Substitutions in a minibinder against a PqqD family protein

The target was a PqqD family protein from the Bacteroidota/Chlorobiota group, or possibly one domain of it.

Target sequence: MEMFKKKNIYEGLNLLDLKPVRTFEFVIQDDYKVTLLIPKFRDKILGKYLQPIIKKKFFKVKLDTLGSFVWLNCDGQTTVRELAEKLKKQFGDAAEPADERVARFIQQLYRGDCITFNI

Starting binder sequence: DDEFEIYMFFDQDDETTAISLFAEIVKHIKKKGPKDRREREYALTAAAYFAFRRLGPSGRSLELFRRILREARRLVRQ

The predicted pose of the binder on its target:
């Protein structure tokens, strides 16, 4: 089924050595949490059937404190490994296991088209 | 009037995110969507595709997709 596949052009690379880069606009709220601004549907099928119903220009994805910290550091210059180190430095034991949690979150952002990677 | 938004928490898994997105779209379909039954089914199918396309191919993912779409159909009819 075509809907389960996303091409992974980074195949064979260690995720921890990739440098995530943000691809969507965002705002920082008064509580310092990030809200992503995702443009309306780019897929022709989804646009045809859903755009008449969902008339907002953007839909919003609200991140929590830890997710916001990681997102803001996805600057294209910081490896996933370094992001995990920064998270641990900022939040201490509350971030552990930082490598696994950051890598999982980064993979989710990538699957949602919210980031790409600099190599 | 209604915001179109979801939460994506740091520790949230992909299945929960997909369900949240689908639920948000279904809410809009129920409130402002087509009244024609066939057009509602197309909108629900499109919503399911959009929300669940992020999940990898697996028997669990396909079963989740089928179950959630079935429940959404019931909710929209109410």
């Amino acid at each position: 089924m075509e809907m389960f596949k996303k091409k992974n052009i980074y195949e064979g690379l260690n995720l921890l050595d990739l440098k995530p880069v943000r691809t969507f606009e965002f705002v920082i709220q008064d509580d310092y949490k990030v809200t992503l601004l995702i443009p309306k549907f780019r897929d022709k099928i989804l646009g045809k059937y859903l755009q008449p119903i969902i008339k907002k220009k953007f839909f919003k994805v609200k991140l929590d404190t830890l997710g916001s910290f990681v997102w803001l550091n996805c600057d294209g210059q910081t490896t996933v490994r370094e992001l995990a180190e920064k998270l641990k430095k900022q939040f201490g034991d509350a971030a552990e296991p930082a490598d696994e949690r950051v890598a999982r979150f980064i993979q989710q952002l990538y699957r949602g088209d919210c980031i790409t990677f600099n190599i | 009037d209604d915001e179109f938004e979801i939460y994506m928490f740091f520790d949230q898994d992909d299945e929960t995110t997909a369900i949240s997105l689908f639920a948000e779209i279904v809410k809009h379909i129920k409130k402002k969507g087509p009244k024609d039954r066939r057009e509602r089914e197309y909108a629900l199918t499109a919503a399911a595709y959009f929300a669940f396309r992020r999940l990898g191919p697996s028997g669990r993912s396909l079963e989740l997709f089928r179950r959630i779409l079935r429940e959404a159909r019931r909710l929209v009819r109410q």

All structures and effects on binding described here were computed by a structure prediction model, not measured in a laboratory.

The first mutant carried Y42L, in the binder's second helix, where Tyr42 had rested against the target's Tyr49. This form was predicted to grip the target far less tightly than the starting design, which remained the incumbent. The model could not place it with confidence. Leucine may have been a poor partner for Tyr49, but there were no reliable contacts to confirm that.

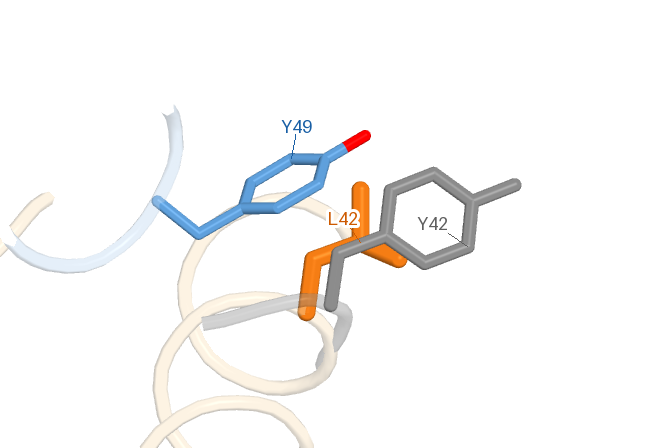
Y42L beside the target's Tyr49, with the old side chain in gray, the new one in orange and target residues in blue. Throughout, dashed lines are the polar contacts of just the one model drawn; the description keeps to bonds found in a majority of the models.

The next mutant combined F50I and P57I. Phe50, in the second helix, had packed on the target's Phe41 and Leu46, while Pro57, in a loop, only grazed the target's Phe4. Its predicted binding was judged far worse than the incumbent's. Ile50 kept Leu46 and traded Phe41 for Leu50, and Ile57 brushed the target's Met1. Losing either an aromatic ring or a loop-stiffening proline could have been responsible.

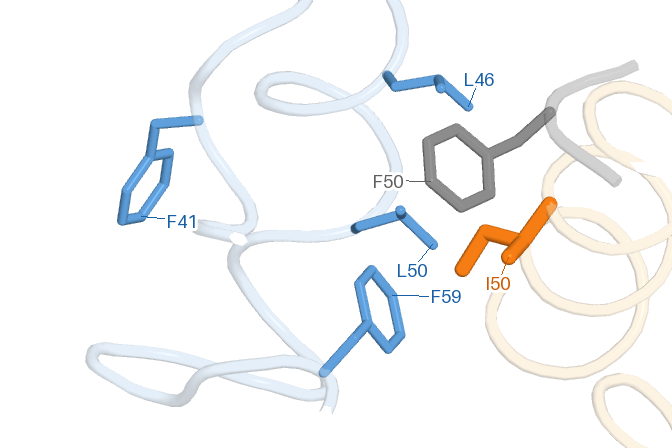
F50I with the target's Phe41, Leu46, Leu50 and Phe59.

V76A shortened a side chain in the binder's third helix that had no lasting contact with the target. The binder bearing it was predicted to engage the target more tightly, and became the incumbent. Ala76 made no steady contact either. Elsewhere, the target's Met3 gained the binder's Leu62 and lost the binder's Tyr49, and Glu5 stopped packing on the target's Lys62. These shifts did not explain the gain, though alanine's preference for helices may have helped.

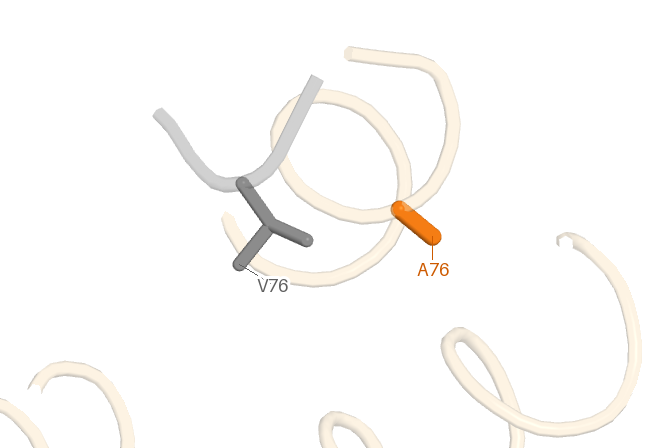
V76A, with the old binder laid onto the new pose and no target residue near enough to draw.

F10L and Y42N came together. The binder's Phe10, in the loop after its strand, had sat in a pocket formed by the target's Leu66, Gly67, Leu87, Arg101, Val102 and Phe105, with a backbone hydrogen bond to Asp64. Tyr42 had leaned on the target's Tyr49. The modelled association was disfavored relative to the incumbent. Leu10 no longer reached Leu87 or Val102, suggesting an underfilled pocket, although the two substitutions could not be separated. Asn42 still touched Tyr49, so a ring at position 42 was not essential for a defined pose.

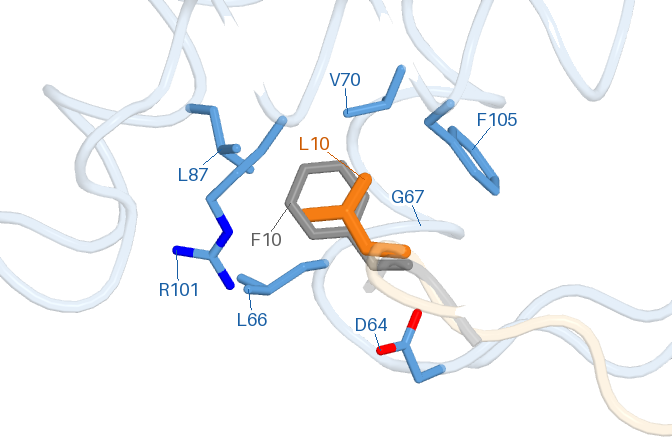
F10L with the target's Asp64, Leu66, Gly67, Val70, Leu87, Arg101 and Phe105.

F50Y added a hydroxyl to the binder's Phe50, which in the incumbent lay against the target's Leu46. For predicted binding, it was essentially inconsequential, and the incumbent stayed. Tyr50 kept Leu46, so the site apparently had room for the hydroxyl. The binder's Arg54 exchanged its hydrogen bond to the target's Gln108 backbone for packing on Gly112, and the third helix let go of the target's Met3, with little net effect.

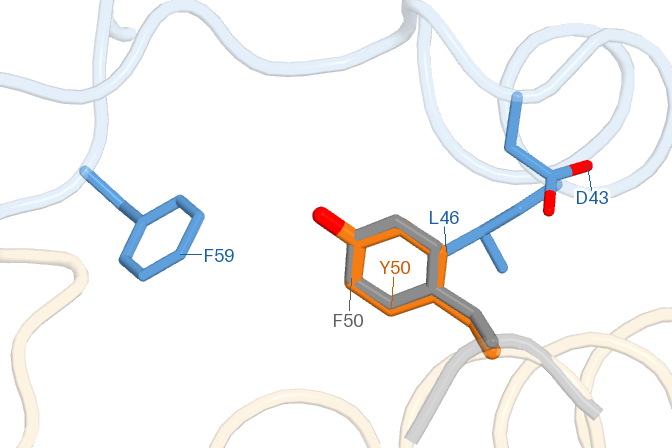
F50Y with the target's Asp43, Leu46 and Phe59.

Another mutant paired D2I with L62Y. Asp2, near the binder's amino terminus, had only skimmed the target's Lys56, and Leu62, in the third helix, had packed on the target's Met3. It was predicted to be a far worse binder than the incumbent. No trustworthy pose emerged. Removing a charge near a lysine or crowding the helix with a larger ring might have mattered, but neither could be singled out.

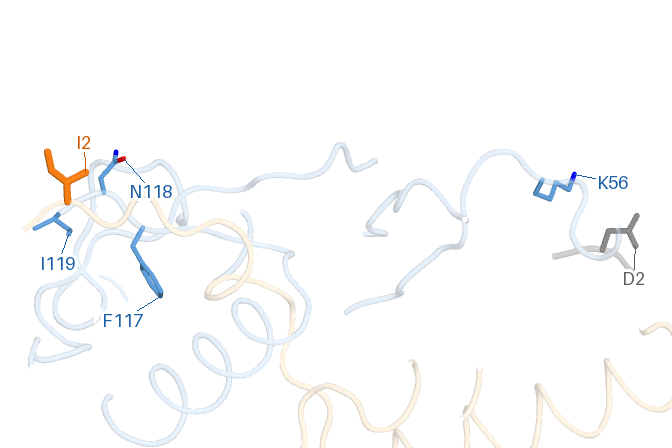
D2I laid onto the earlier design's pose, with the target's Lys56, Phe117, Asn118 and Ile119.

F4Y and M8K flanked the binder's strand. Phe4 had packed on the target's Ile54 and Phe59, and Met8 on Val61, Phe105, Gln108 and Leu109. Their backbones had hydrogen-bonded to the target's Lys60 and Lys62, respectively. This form was predicted to hold the target far less tightly. Tyr4 kept the old contacts. Lys8 lost Val61 and Leu109, while gaining Leu63 and a hydrogen bond to Gln108, and the binder's Arg53 lost its salt bridge to the target's Asp43. Placing a charge in a largely hydrophobic patch was the likelier cause, though M8K was not tried alone.

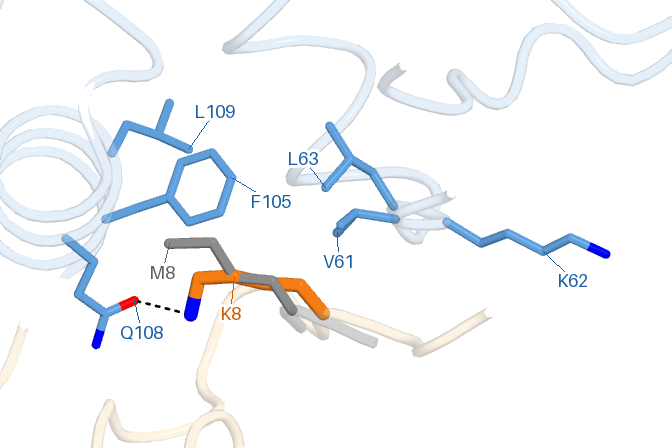
M8K with the target's Val61, Lys62, Leu63, Phe105, Gln108 and Leu109.

E5D removed a methylene from Glu5, a binder strand residue that had lain along the target's Lys60 and formed a salt bridge with Lys62. Set against the incumbent, its computed binding was far worse. The model found no dependable pose, even though the charge was preserved. Aspartate may have been too short to reach Lys62, and it also suits strands less well than glutamate.

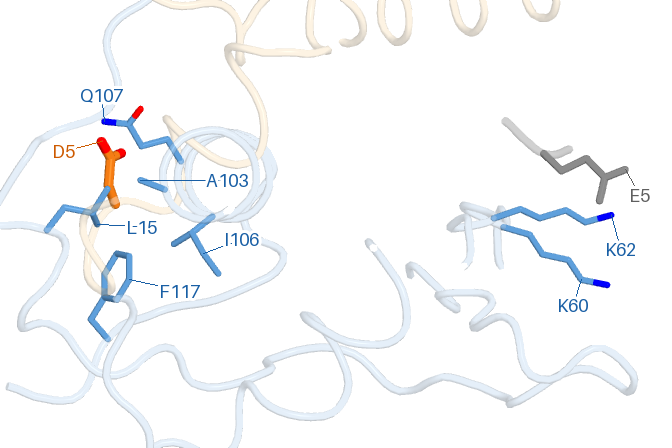
E5D laid onto the earlier design's pose, with the target's Leu15, Lys60, Lys62, Ala103, Ile106, Gln107 and Phe117.

D11N neutralized Asp11, a binder loop residue that had made salt bridges with the target's Arg101 and Arg104. The mutant was expected to engage the target far less tightly than the incumbent. Asn11 merely packed on Arg101, and new contacts from the binder's Met8 to Leu63 and Phe10 to Val70 did not compensate. Because asparagine is nearly the same shape as aspartate, the lost charge was the probable cause.

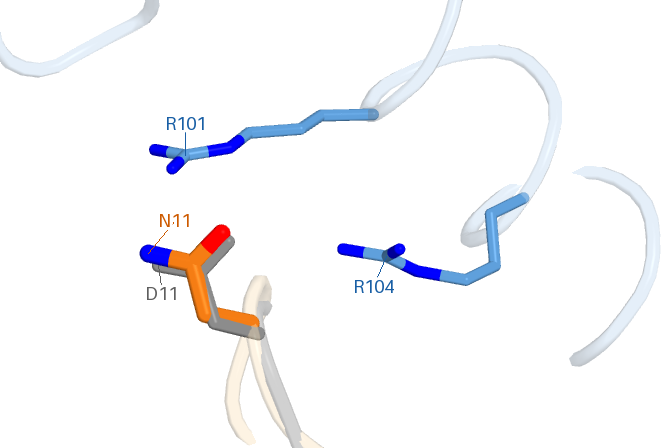
D11N with the target's Arg101 and Arg104.

F10M put a flexible chain in place of the binder's Phe10, whose ring had filled the target pocket around Leu87, Val102 and Phe105. The predicted association was less favorable than the incumbent's. Met10 kept every contact and added Val70, so contacts alone did not account for the result. A flat, rigid ring may have filled the space more snugly and given up less freedom on binding.

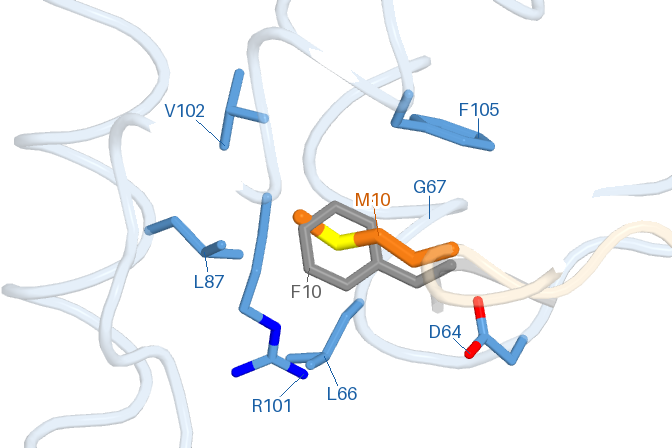
F10M with the target's Asp64, Leu66, Gly67, Leu87, Arg101, Val102 and Phe105.

E5N was then combined with F10L, replacing both the binder glutamate that paired with the target's Lys62 and the ring in the pocket. For modelled binding, the pair was very harmful. The mutant had no reliable placement. The earlier mutant containing F10L had kept one, which cast suspicion on Asn5 without isolating it. Like aspartate, asparagine is shorter than glutamate and less suited to a strand, and it also lacks the charge.

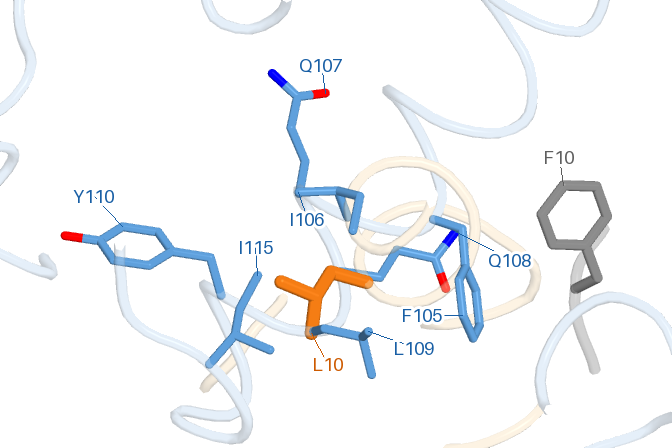
F10L laid onto the earlier design's pose, with the target's Phe105, Ile106, Gln107, Gln108, Leu109, Tyr110 and Ile115.

I6L altered the middle of the binder's strand, where Ile6 had packed on the target's Val61 and made backbone hydrogen bonds with Lys60 and Lys62. The mutant was a far worse predicted binder than the incumbent. Leu6 preserved all of this and added Phe59. Farther away, the binder's His28 left the target's Ile54, and Arg53 switched from the target's Asp43 to Asp113. The local contacts offered no explanation, but isoleucine branches at its beta carbon, which favors strands and may have steadied the pairing.

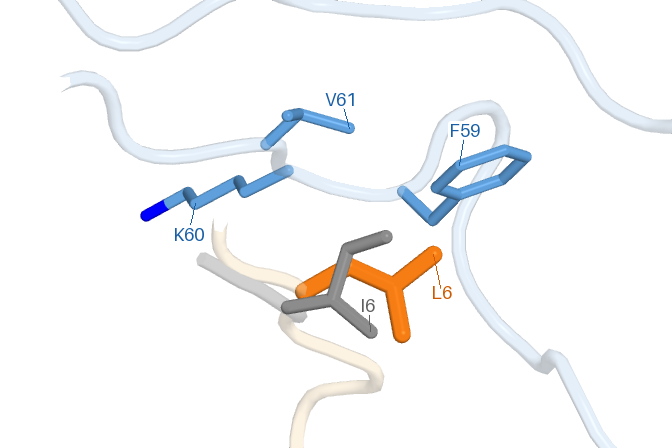
I6L with the target's Phe59, Lys60 and Val61.

F50Y returned alongside R54W, both in the binder's second helix. Phe50 had touched the target's Leu46, and Arg54 had hydrogen-bonded to the backbone of Gln108. This form was predicted to grip the target more tightly, and became the incumbent with both substitutions. Tyr50 packed on Phe41 and Leu46, while Trp54 lay against Gly112 and made a backbone hydrogen bond to Arg111. The binder's Asp14 also gained a hydrogen bond to Gln108. Since F50Y alone had been neutral, the gain probably came from Trp54, by itself or in concert with Tyr50. Glycine has no side chain, leaving a surface that a broad ring can cover.

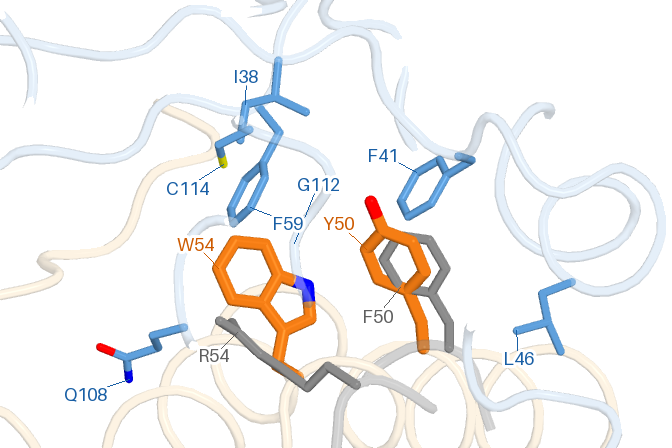
F50Y and R54W with the target's Ile38, Phe41, Leu46, Phe59, Gln108, Gly112 and Cys114.

The following mutant carried I6K and D14N. The binder's Ile6 had paired with the target's strand and packed on Phe59. Asp14, in the first helix, had a hydrogen bond to the target's Gln108 and a salt bridge to Arg111. Predicted binding was judged far worse than the incumbent's. The model settled on no convincing pose. Lys6 removed the beta branch and brought positive charge to a lysine-bearing target strand, while Asn14 could not form a salt bridge, so either might have sufficed.

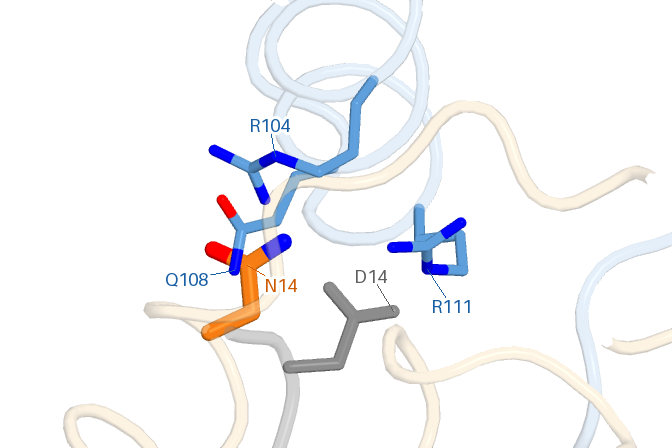
D14N laid onto the earlier design's pose, with the target's Arg104, Gln108 and Arg111.

L21I changed the branching of Leu21, which had packed on the target's Phe59 from the binder's first helix. The binder bearing it was predicted to engage the target more tightly, and took over as the incumbent. Ile21 still touched Phe59. The binder's Met8 gained the target's Leu63 and Trp54 gained Cys114, while Ala46 lost the target's Leu46. The new shape may have seated the binder a little differently, though the contacts gave no clear cause.

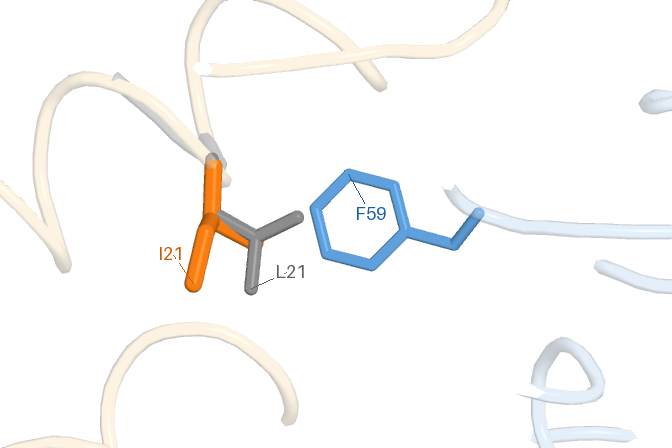
L21I with the target's Phe59.

K32H replaced Lys32, a residue of the binder's first helix in only glancing contact with the target's Ile53. The modelled association was about on par with the incumbent, which was retained. His32 was just as marginal, and the binder's Ile25 lost contact with the target's Ile54. This position probably lay too far toward the rim to matter much.

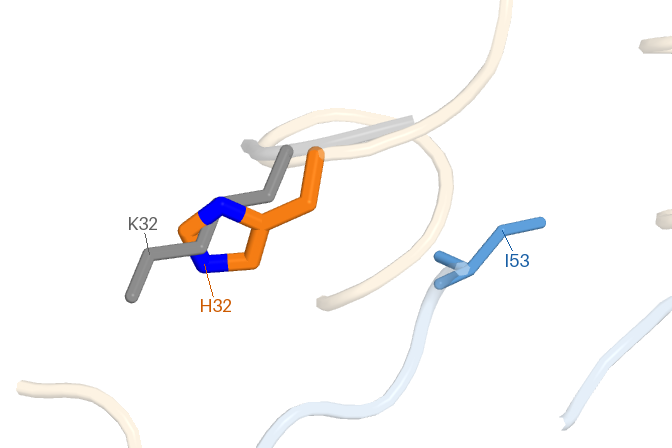
K32H with the target's Ile53.

E15V affected the binder's first helix, where Glu15 had no persistent contact with the target. For predicted binding, it was harmful. Val15 also stayed clear of the target, but the neighboring Asp14 lost its hydrogen bond to Gln108, and the binder's Phe4 and Phe52 lost contacts with the target's Lys56 and Lys5, respectively. The effect was presumably indirect, as valine suits a helix less well than glutamate.

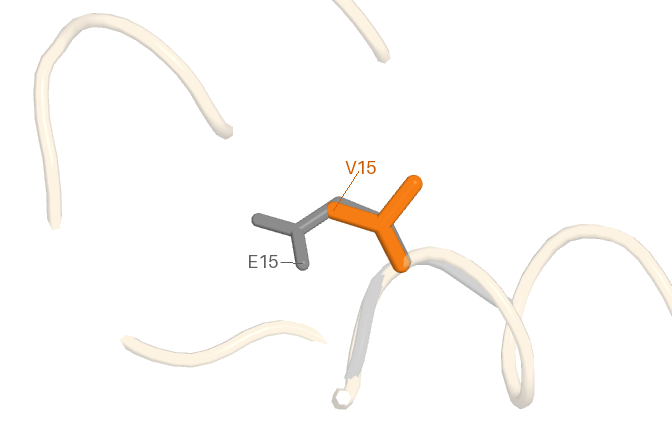
E15V, with no target residue near enough to draw.

F10W enlarged the binder's Phe10, which had occupied the target pocket and made backbone hydrogen bonds to Asp64 and Arg104. The mutant was computed to be a far worse binder than the incumbent. Trp10 kept those bonds and most of the packing, trading Gly67 for Val70, but the binder lost distant contacts with the target's Leu46, Ile54 and Lys56. The larger ring may have shifted the whole binder. Together with the leucine and methionine mutants, this suggested a pocket closely matched to phenylalanine.

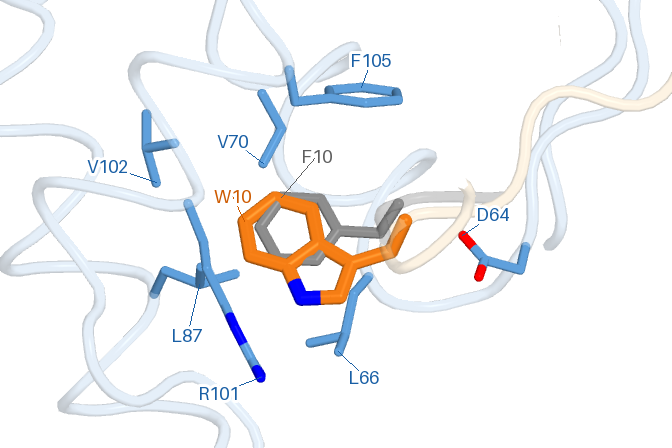
F10W with the target's Asp64, Leu66, Val70, Leu87, Arg101, Val102 and Phe105.

D13L replaced Asp13, a loop residue just before the binder's first helix that had only brushed the target's Arg104 and Gln108. This form was predicted to hold the target far less tightly than the incumbent. It could not be positioned with confidence, which such faint contacts did not explain. Aspartate often caps the start of a helix, and here its charge may also have complemented the nearby arginine.

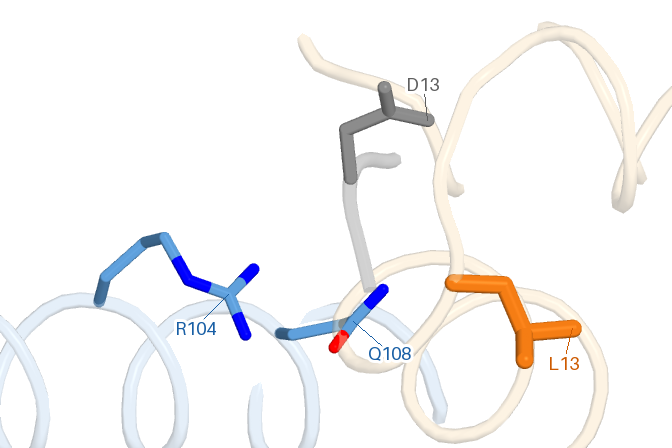
D13L laid onto the earlier design's pose, with the target's Arg104 and Gln108.

The best design overall carried L21I, F50Y, R54W and V76A. It was predicted to bind far better than the starting design, with a confidently modelled interface.

Final binder sequence: DDEFEIYMFFDQDDETTAISIFAEIVKHIKKKGPKDRREREYALTAAAYYAFRWLGPSGRSLELFRRILREARRLARQ

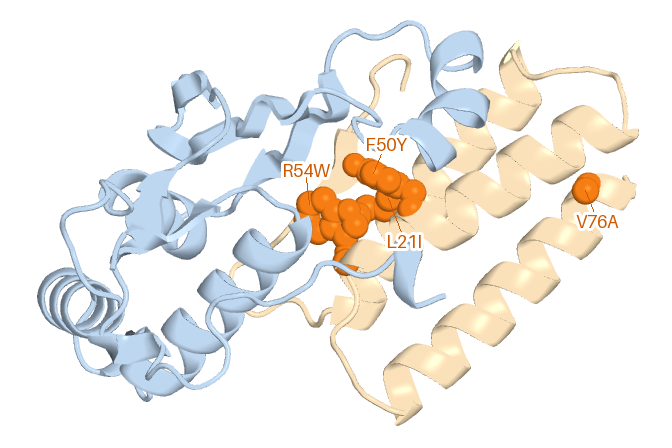
The whole final complex, with the target in pale blue, the binder in pale orange and side chains differing from the start as orange spheres.

The predictions favored a binder whose residues 4 to 8 paired backbone to backbone with the target's Lys60 and Lys62. Along that stretch, they preferred glutamate at position 5 for Lys62, isoleucine at 6 against Phe59 and Val61, and probably an uncharged, hydrophobic residue such as methionine at 8. The following loop did best with phenylalanine at 10, in the pocket by Leu87, Val102 and Phe105, and aspartate at 11 beside Arg101 and Arg104. Aspartate at 13 and, less certainly, at 14 near Arg111 also appeared worth keeping.

On the binder's helices, the predictions favored isoleucine at 21 against the target's Phe59, tyrosine at 42 against Tyr49, an aromatic ring at 50 by Phe41 and Leu46, and tryptophan at 54 over Gly112, tested only with Tyr50. Away from the target, they preferred helix-friendly glutamate at 15 and alanine at 76 to valine. They argued against shortening Glu5, removing the acidic loop residues or resizing Phe10, and against assuming that a similar side chain in the strand would serve equally well.